# Varying a nanobody against a Fusobacterium DUF4325 protein

A protein surface that mixes hydrocarbon with charge poses a problem of competing needs. Nonpolar side chains benefit from being covered, whereas charged groups pay for losing water unless they receive a polar partner. The largely helical site considered here, on a DUF4325 domain-containing protein from Fusobacterium, presented such a mixture to a nanobody (VHH). All structures and binding outcomes below were computed rather than measured.

Target sequence: MNLVLSKIFETSVLVSPKKALQLCSMVARKIKKGDSVVIDFNGIKATTLAFLYVLFSNIVKECGKDVKSLVSIENASKELKEEFKYLKQNYKELCEKFSHLDVITA

Starting nanobody: EVQLVESGGGLVQAGGSLRLFCAASGFTFSDYDFAWLRQAPGKRREWVADIDDDGKTHYADSVKDRFTISRDNAKNTVSLQMNSLKPEDTAIYFCARLGFFDLFLPRDGDIGNAYWGQGTQVTVSS

Predicted complex (target, then binder):
């Protein structure tokens, strides 16, 4: 199932941690049913690190190791791929920086 | 279709060297991260080394300074140079194409959304 973010949120710029949490909830519901999810960045021109951190950290918390098999990322621009690399390379430090952001608690 | 084929395994004496190769096809090689994992008889699969799409590497402590992972984007290959081999390095070695989240999680032997080769046997005699 493809979640096309530009169509779901009707925007090309993703900055809101609240929208990141909303997306995480959609992903988690699908994963709990055993469904695979594609997070599709087609049409997204920019994001913030806060959005990406909240999104990916909460998906990992909610889905656990199932995230490895059931969730994929597609169609990100070259610029967004550089943001993803920065997040991956600095994830431990970013967890400390953003630890104050509330996460989904079941 | 995604394919990963490992080669270069064999029998070697302790202290020796081997170079493993992983030939990849069916996808855009330069867009992906790769890992070598290994599984000895009766043991859980173990993370050995990984390399991201920029060529940055990480190694398990047990192989650090002895093994070198590399990639050749022109030939669509991942390699593992194994030096100073020990009997405890005896295992089947697997090449894996990593999913996006595999490097966000602790490096254990569980690769969920990864594609695997069939493995190549490495046997180190004492």
């Amino acid at each position: 199932m493809n979640l096309v973010l530009s169509k779901i949120f009707e925007t090309s710029v993703l900055v809101s941690p609240k929208k990141a949490l909303q997306l995480c909830s959609m992903v988690a519901r699908k994963i709990k049913k055993g469904d695979s999810v594609v997070i599709d960045f087609n049409g997204i021109k920019a994001t913030t690190l806060a959005f990406l951190y909240v999104l990916f950290s909460n998906i990992v918390k909610e889905c656990g190791k199932d995230v490895k098999s059931l969730v994929s990322i597609e169609n990100a621009s070259k610029e967004l791929k550089e943001e993803f690399k920065y997040l991956k390379q600095n994830y431990k430090e970013l967890c400390e920086k953003f630890s104050h952001l509330d996460v989904i608690t079941a | 279709e995604v394919q990963l084929v490992e080669s270069g395994g064999g029998l070697v004496q302790a202290g020796g060297s081997l170079r493993l190769f992983c030939a990849a096809s069916g996808f855009t090689f330069s867009d992906y991260d790769f890992a070598w994992l290994r599984q000895a008889p009766g043991k859980r699969r173990e993370w050995v080394a990984d390399i991201d799409d920029d060529g940055k590497t990480h190694y398990a402590d047990s192989v650090k300074d002895r093994f070198t992972i590399s990639r050749d984007n022109a030939k669509n290959t991942v390699s593992l140079q194994m030096n100073s081999l020990k009997p405890e390095d005896t295992a089947i070695y697997f090449c894996a194409r990593l999913g996006f989240f595999d490097l966000f999680l602790p490096r254990d032997g569980d690769i969920g959304n990864a594609y695997w080769g069939q493995g190549t046997q490495v046997t180190v005699s004492s």

Residues are numbered sequentially along each chain, not by an antibody scheme. Each trial mutated the current lead, the highest-ranking nanobody up to that point, in its complementarity-determining regions (CDRs).

## Trial 1: F100L/F101L

Leucine replaced both Phe100 and Phe101 in CDR3. Their contacts were unknown, because the starting nanobody could not be placed reliably on the target. The variant ranked lower. Its placement was also uncertain, so no contacts explained the cost of removing the rings.

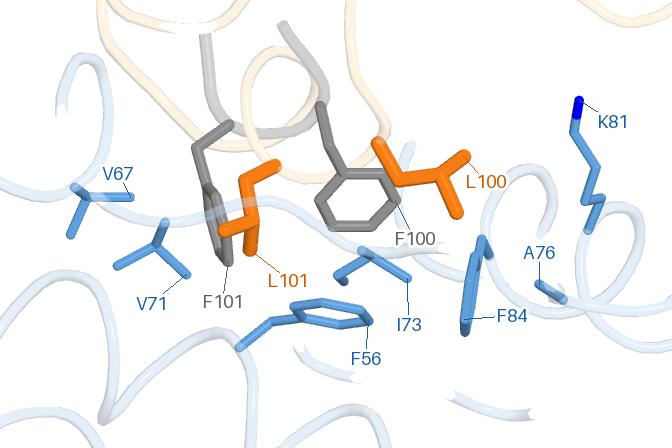
F100L/F101L near target Phe56, Val71, Ile73 and Phe84, with old side chains in gray, new ones in orange and target residues in blue. Dashes in these pictures mark polar contacts in a single prediction; only those that persist from model to model count as bonds in the text.

## Trial 2: D33E/F104E

Asp33 in CDR1 and Phe104 in CDR3, neither with known partners, both became glutamate. The result was a predicted loss, again without a dependable structure. Exchanging a hydrophobic ring for a charge was the more drastic mutation, but its effect was not isolated.

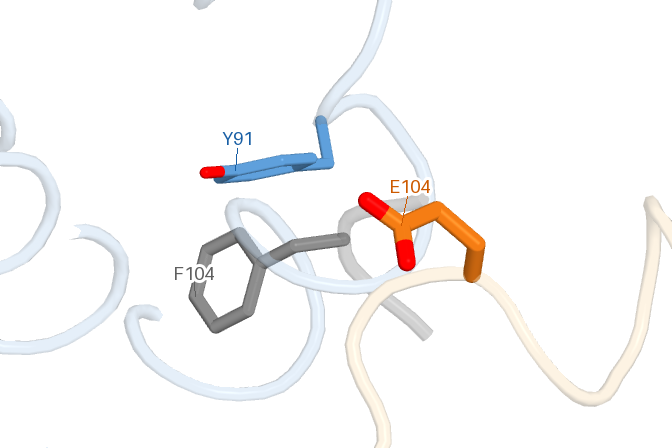
F104E beside target Tyr91, with the earlier nanobody superimposed on the variant's pose.

## Trial 3: D33I

Asp33, its contacts still undefined, was changed alone to the branched, nonpolar isoleucine. Predicted affinity was lower. The carboxylate may have been useful against a lysine-rich target, although no reliable model showed how.

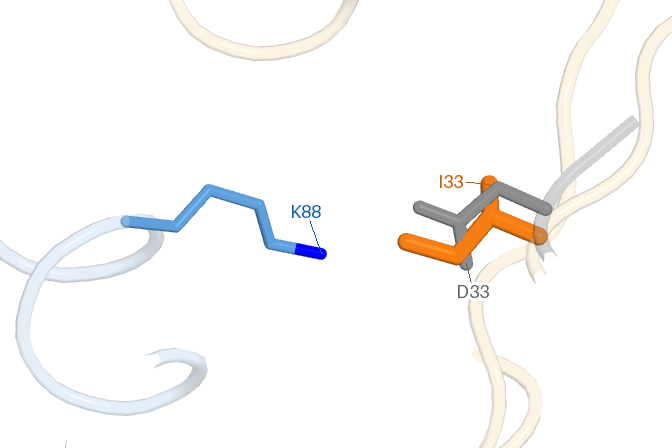
D33I beside target Lys88.

## Trial 4: F101L/N113A

Two CDR3 residues with unresolved contacts were reduced in size, Phe101 to leucine and Asn113 to alanine. This nanobody was predicted to bind worse. No clear binding geometry emerged to explain why, and the starting design remained the current lead.

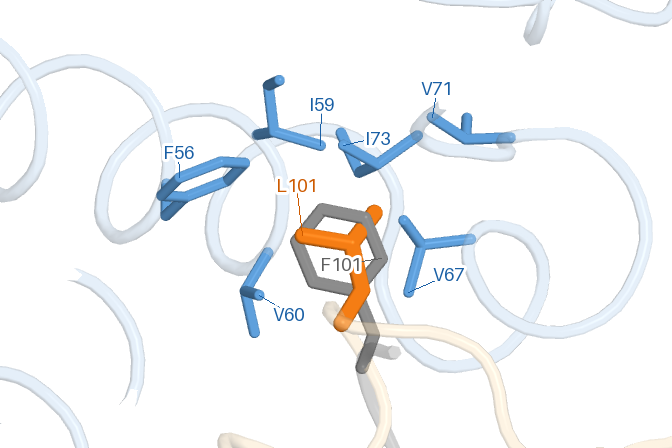
F101L among target Phe56, Val60, Val67 and Val71.

## Trial 5: F101Y/F104L

Phe101 acquired a hydroxyl as tyrosine, and Phe104 became the smaller leucine. Neither original ring had an established position on the target. The pair gave a predicted gain and was carried forward.

The complex could now be modelled with some confidence. Tyr101 lay against target Phe56, Val60, Val67, Lys68 and Val71 and hydrogen-bonded to the backbone of Phe56. Leu104 met target Leu87, Lys88 and Tyr91. Both covered largely nonpolar surface, since even lysine offers a hydrocarbon stem. A better fit there was a plausible cause, but either mutation could have supplied it.

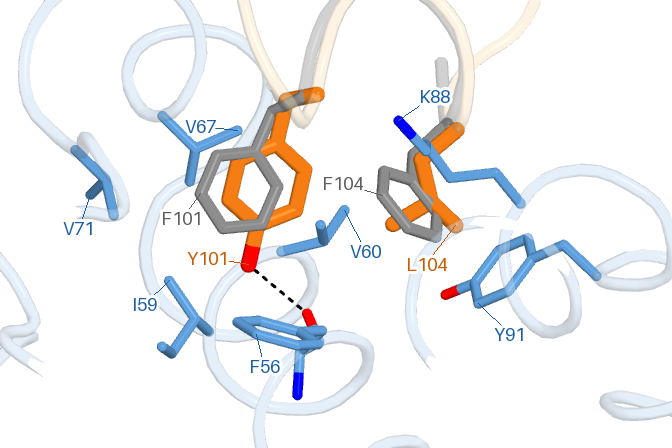
F101Y/F104L with target Phe56, Val60, Val67, Lys88 and Tyr91.

## Trial 6: D102N/D110L

In CDR3, Asp102, which grazed target Lys68, became asparagine. Asp110, whose backbone hydrogen-bonded to the same lysine, became leucine. A large predicted loss followed, and the nanobody's position became uncertain. Removing two negative charges near a lysine may have weakened electrostatic attraction or changed the shape of the loop.

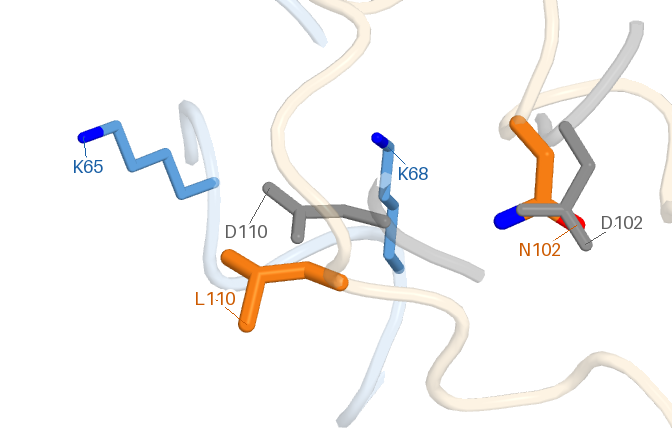
D102N/D110L near target Lys65 and Lys68.

## Trial 7: Y101H

Histidine replaced Tyr101, which had nestled between target Phe56 and the neighboring valines. The variant ranked far lower and could not be positioned reliably. The smaller, more polar imidazole was probably a poor match for this hydrophobic pocket.

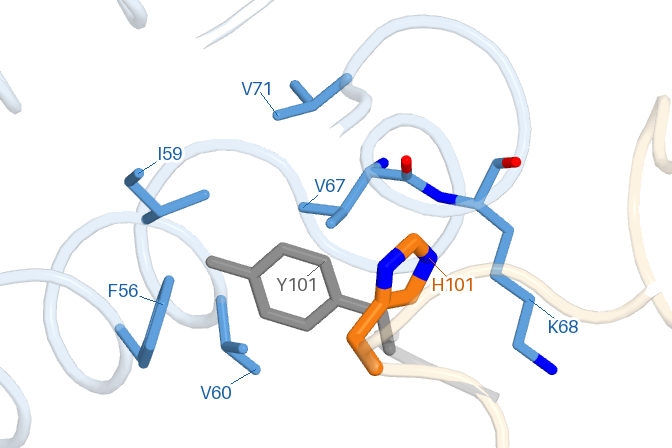
Y101H among target Phe56, Val60, Val67 and Val71.

## Trial 8: L103T

Leu103 in CDR3, in only marginal contact with target Lys88, became threonine. The mutation was computed to be favorable, and the variant became the current lead.

Thr103 formed a hydrogen bond to target Lys88, as did the backbone of nanobody Phe100. Nanobody Asp54 gained a salt bridge to target Lys78, while Asp33 in CDR1 lost its bridge to target Lys88. A small hydroxyl-bearing residue apparently suited the lysine better than leucine had, although the adjustments elsewhere may have contributed.

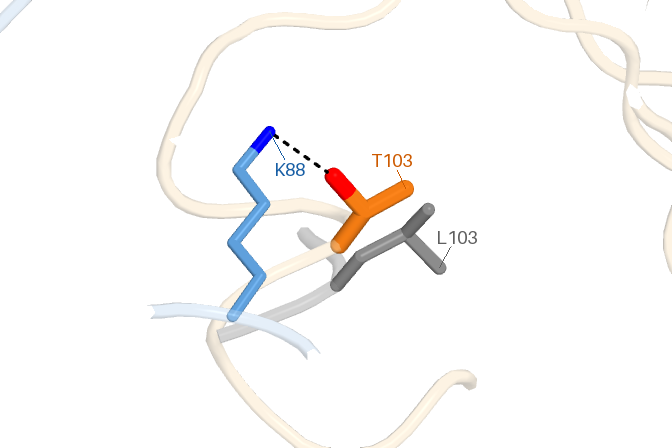
L103T beside target Lys88.

## Trial 9: D102E

Asp102, still only brushing target Lys68, was lengthened by one methylene to glutamate. Predicted affinity was far lower, and no trustworthy complex was obtained. The sparse contact did not explain this result. Because charge was conserved, the shorter side chain may have mattered for the conformation of CDR3.

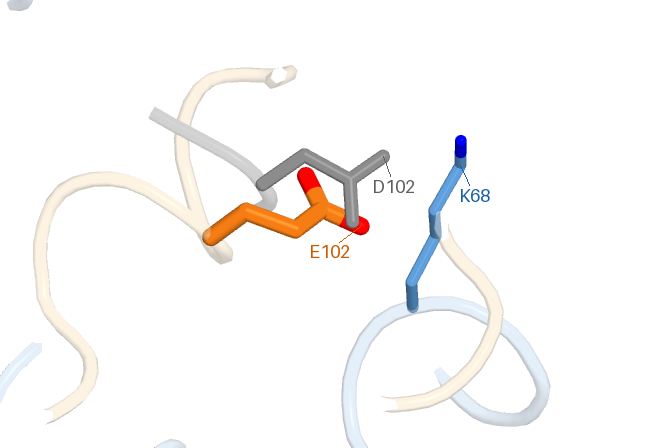
D102E beside target Lys68.

## Trial 10: D54N/Y101P

Asparagine replaced Asp54 in CDR2, which formed salt bridges with target Lys78 and Lys85 but also lay near the negatively charged Glu82. Proline replaced Tyr101 in the pocket at target Phe56. The combination was computed to be strongly unfavorable and left the binding mode unresolved. Proline removed the aromatic ring and constrained the backbone, while asparagine removed a charge. Either could have been costly.

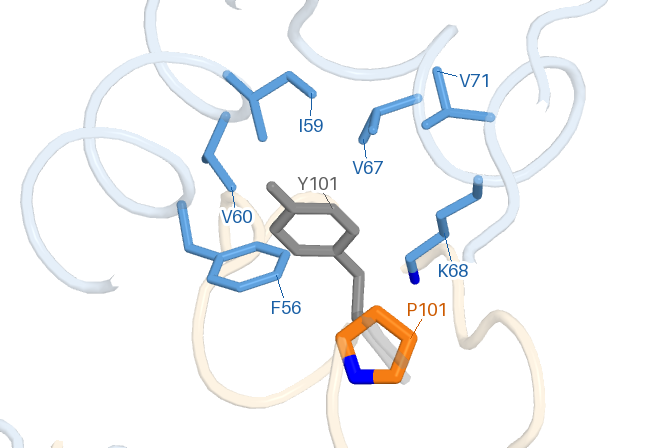
Y101P among target Phe56, Val60, Val67 and Val71.

## Trial 11: Y32K/Y101F

Tyr32 in CDR1, which lightly touched target Glu74, became lysine. Tyr101 returned to phenylalanine, giving up the hydroxyl that bonded to the backbone of target Phe56. This variant was predicted to bind better and took over as the current lead.

Lys32 made no persistent contact with the target. Phe101 kept the nonpolar contacts of tyrosine and also reached target Ile73, while nanobody Asn113 lost contact with target Ser69. The hydrogen bond may not have repaid the cost of burying a hydroxyl, though an effect of Y32K could not be excluded. The result also suggested, without proving, that F104L had driven the predicted gain in trial 5.

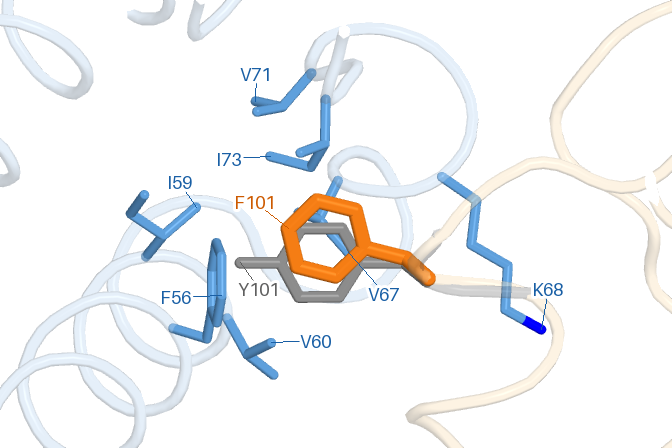
Y101F among target Phe56, Val60, Val67, Val71 and Ile73.

## Trial 12: L104I/L105I

Two CDR3 leucines became isoleucine. Leu104 had rested against target Leu87, Lys88 and Tyr91, and nanobody Leu105 against target Val60 and Lys68. The double mutant ranked far lower, with no well-defined placement. The two amino acids are isomers, so shape was the likely cause: branching next to the backbone can alter both packing and loop conformation.

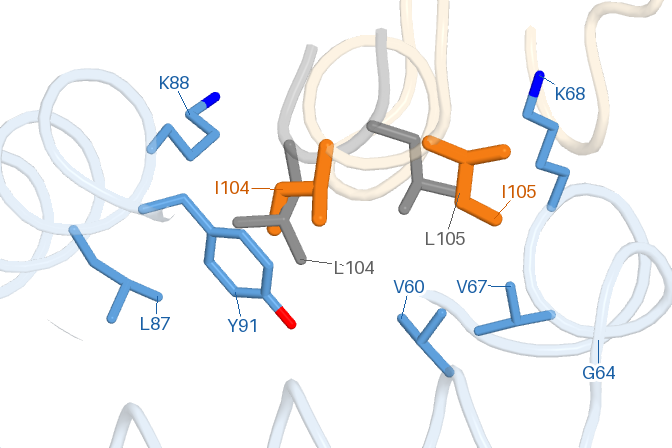
L104I/L105I with target Val60, Lys68, Leu87, Lys88 and Tyr91.

## Trial 13: F100I/F101W

Isoleucine replaced Phe100, which contacted target Phe56, Ile73, Phe84 and Lys88 and bonded to that lysine through its backbone. Nanobody Phe101, in the adjoining valine-lined pocket, grew to tryptophan. The predicted loss was large.

Ile100 lacked both the contact with target Ile73 and the backbone bond. Trp101 added a contact with target Ile59 and a hydrogen bond to the backbone of target Val71. Elsewhere in the nanobody, Asp33 regained its bridge to target Lys88 and Asp52 bonded to target Gln89, but Thr103 parted from target Lys88 and Leu104 from target Leu87. The new interactions apparently did not compensate for a disturbed CDR3 fit.

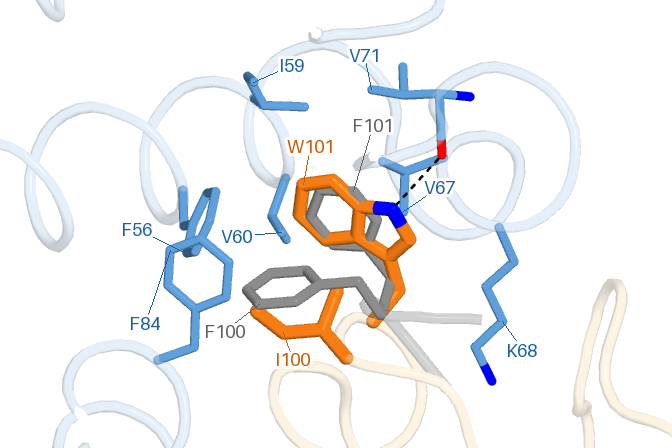
F100I/F101W with target Phe56, Ile59, Val71 and Phe84.

## Trial 14: F100L/T103L

Leucine replaced both Phe100, which lay against target Phe56 and Phe84, and Thr103, a hydrogen-bond partner of target Lys88. The nanobody was predicted to bind far worse, and its orientation became unclear. Loss of aromatic packing, loss of the hydroxyl, or both could have been responsible, the hydroxyl's role being consistent with trial 8.

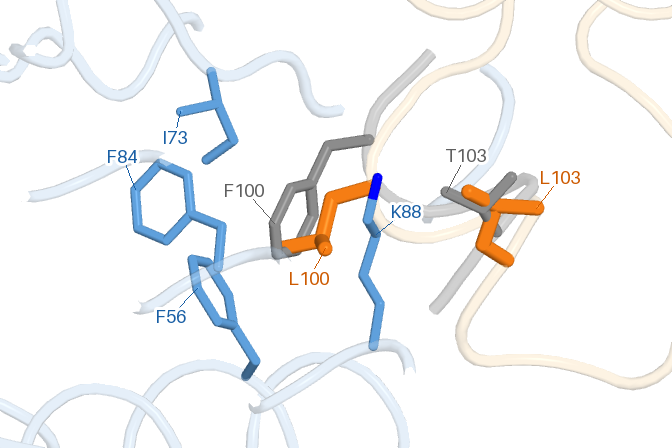
F100L/T103L with target Phe56, Ile73, Phe84 and Lys88.

## Trial 15: F100W

Phe100, seated against target Phe56, Ile73, Phe84 and Lys88, was enlarged to tryptophan. This single mutation brought a large predicted loss. Trp100 kept those partners and reached target Leu87, but nanobody Leu104 lost that same leucine, and nanobody Phe101 lost target Ile73. The larger ring seemed to gain surface at its neighbors' expense.

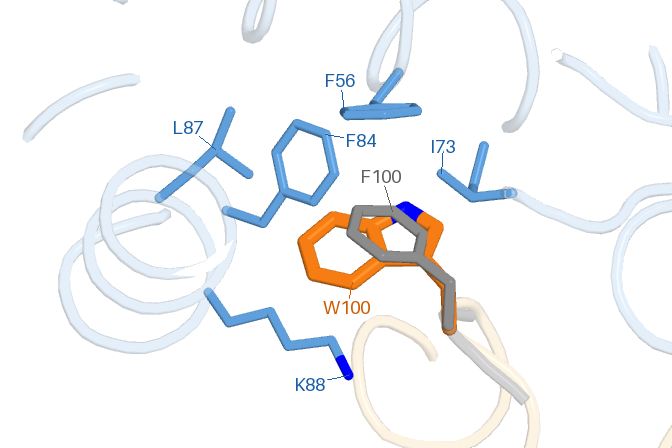
F100W among target Phe56, Ile73, Phe84, Leu87 and Lys88.

## Trial 16: F101K/D102H

Lysine replaced Phe101 in the hydrophobic pocket, and histidine replaced Asp102 at the edge of target Lys68. Predicted affinity was much lower, and the new contacts could not be established. Burying a positive charge would probably have been expensive, and the pair also removed an aspartate that had been sensitive to change in trial 9.

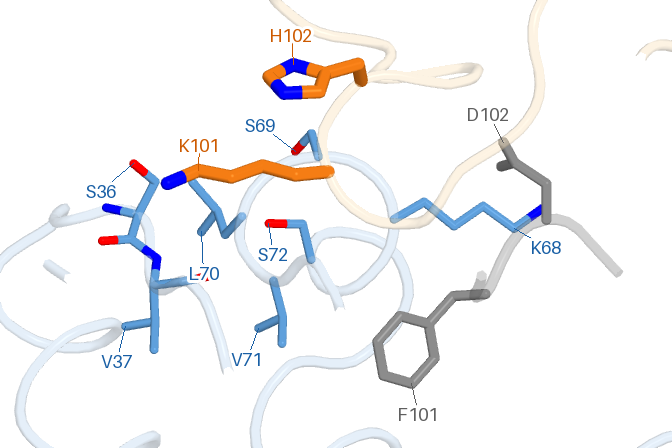
F101K/D102H, superimposed on the earlier design's pose, near target Lys68, Ser69, Leu70 and Val71.

## Trial 17: F101W

Phe101, surrounded by target Phe56, Val60, Val67, Lys68, Val71 and Ile73, became tryptophan with no accompanying mutation. The change was computed to be highly unfavorable.

As in trial 13, the indole reached target Ile59 and bonded to the backbone of target Val71. However, nanobody Leu104 separated from target Leu87, and nanobody Asp108 lost its salt bridge to target Lys68. Accommodating the extra bulk probably displaced other parts of the loop.

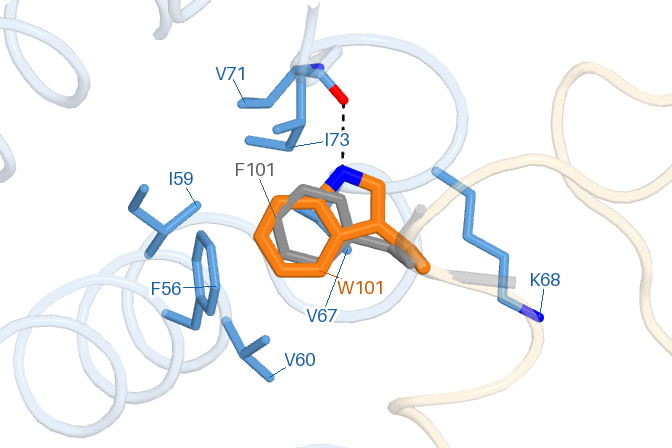
F101W among target Phe56, Ile59, Val60, Lys68 and Val71.

## Trial 18: L104I/P106E

Leu104, in contact with target Leu87, Lys88 and Tyr91, became isoleucine. Pro106 in CDR3, which skimmed target Lys68, became glutamate. The variant ranked far below the current lead.

Ile104 no longer reached target Leu87, and the new Glu106 remained peripheral to target Lys68. Nanobody Phe100 and Thr103 lost their hydrogen bonds to target Lys88, and nanobody Phe101 lost target Ile73. New salt bridges, from nanobody Asp33 to target Lys88 and from nanobody Asp108 to target Lys65, evidently did not compensate. Altered branching or the loss of proline's rigidity may have shifted the loop.

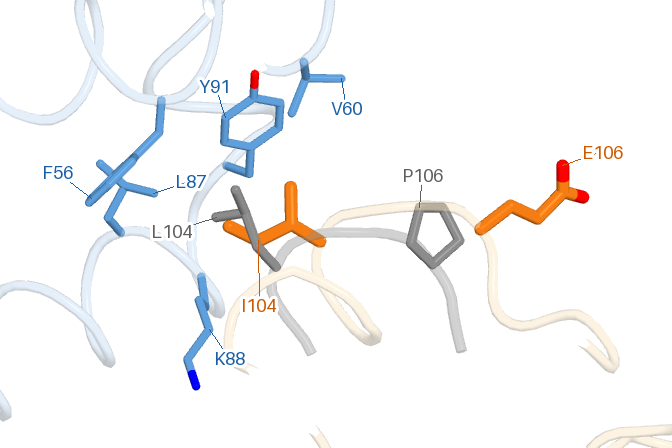
L104I/P106E with target Val60, Leu87, Lys88 and Tyr91.

## The design carrying Y32K/L103T/F104L

The nanobody from trial 11 was the best overall and ranked far higher than the start. It carried Y32K, L103T and F104L, with position 101 back at phenylalanine. Its interface was predicted with moderate confidence.

Final nanobody: EVQLVESGGGLVQAGGSLRLFCAASGFTFSDKDFAWLRQAPGKRREWVADIDDDGKTHYADSVKDRFTISRDNAKNTVSLQMNSLKPEDTAIYFCARLGFFDTLLPRDGDIGNAYWGQGTQVTVSS

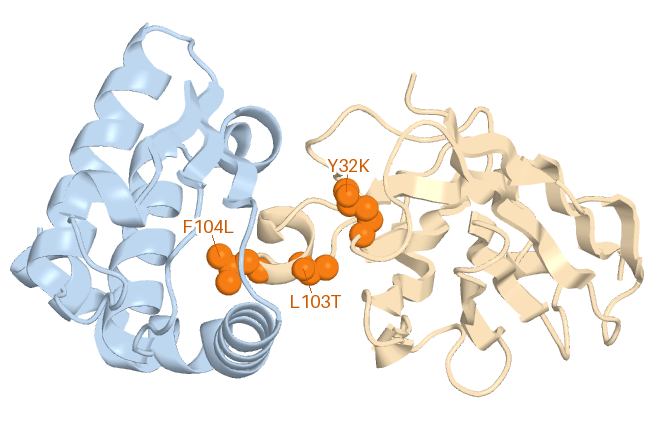
The final complex, with the target in pale blue, the nanobody in pale orange and side chains that differ from the start as orange spheres.

## What the predictions favored

The predictions favored a closely fitted hydrophobic core in CDR3. Phe100 covered target Phe56, Ile73 and Phe84, and its neighbor Phe101 filled the pocket lined by target Val60, Val67 and Val71. Tyrosine was also accommodated at 101. Leucines at 104 and 105 extended the nonpolar contact toward target Leu87 and Tyr91 on one side and Val60 on the other.

Around this core, the favored design met the target's lysines with short polar or acidic residues. Thr103 bonded to target Lys88, nanobody Asp108 and the backbone of Asp110 engaged target Lys68, and Asp52, Asp53 and Asp54 of CDR2 paired with the cluster of target Lys78, Lys81 and Lys85. Aspartate was also preferred at nanobody position 102, despite its slight contact.

Single mutations argued against tryptophan at 100 or 101, histidine at 101, glutamate at 102 and isoleucine at 33. Paired mutations argued less directly against aliphatic replacements for the two phenylalanines, proline or lysine at 101, isoleucine at 104 or 105, and removal of the surrounding acids. Added contacts at one position were not favored when the rest of the loop lost its fit.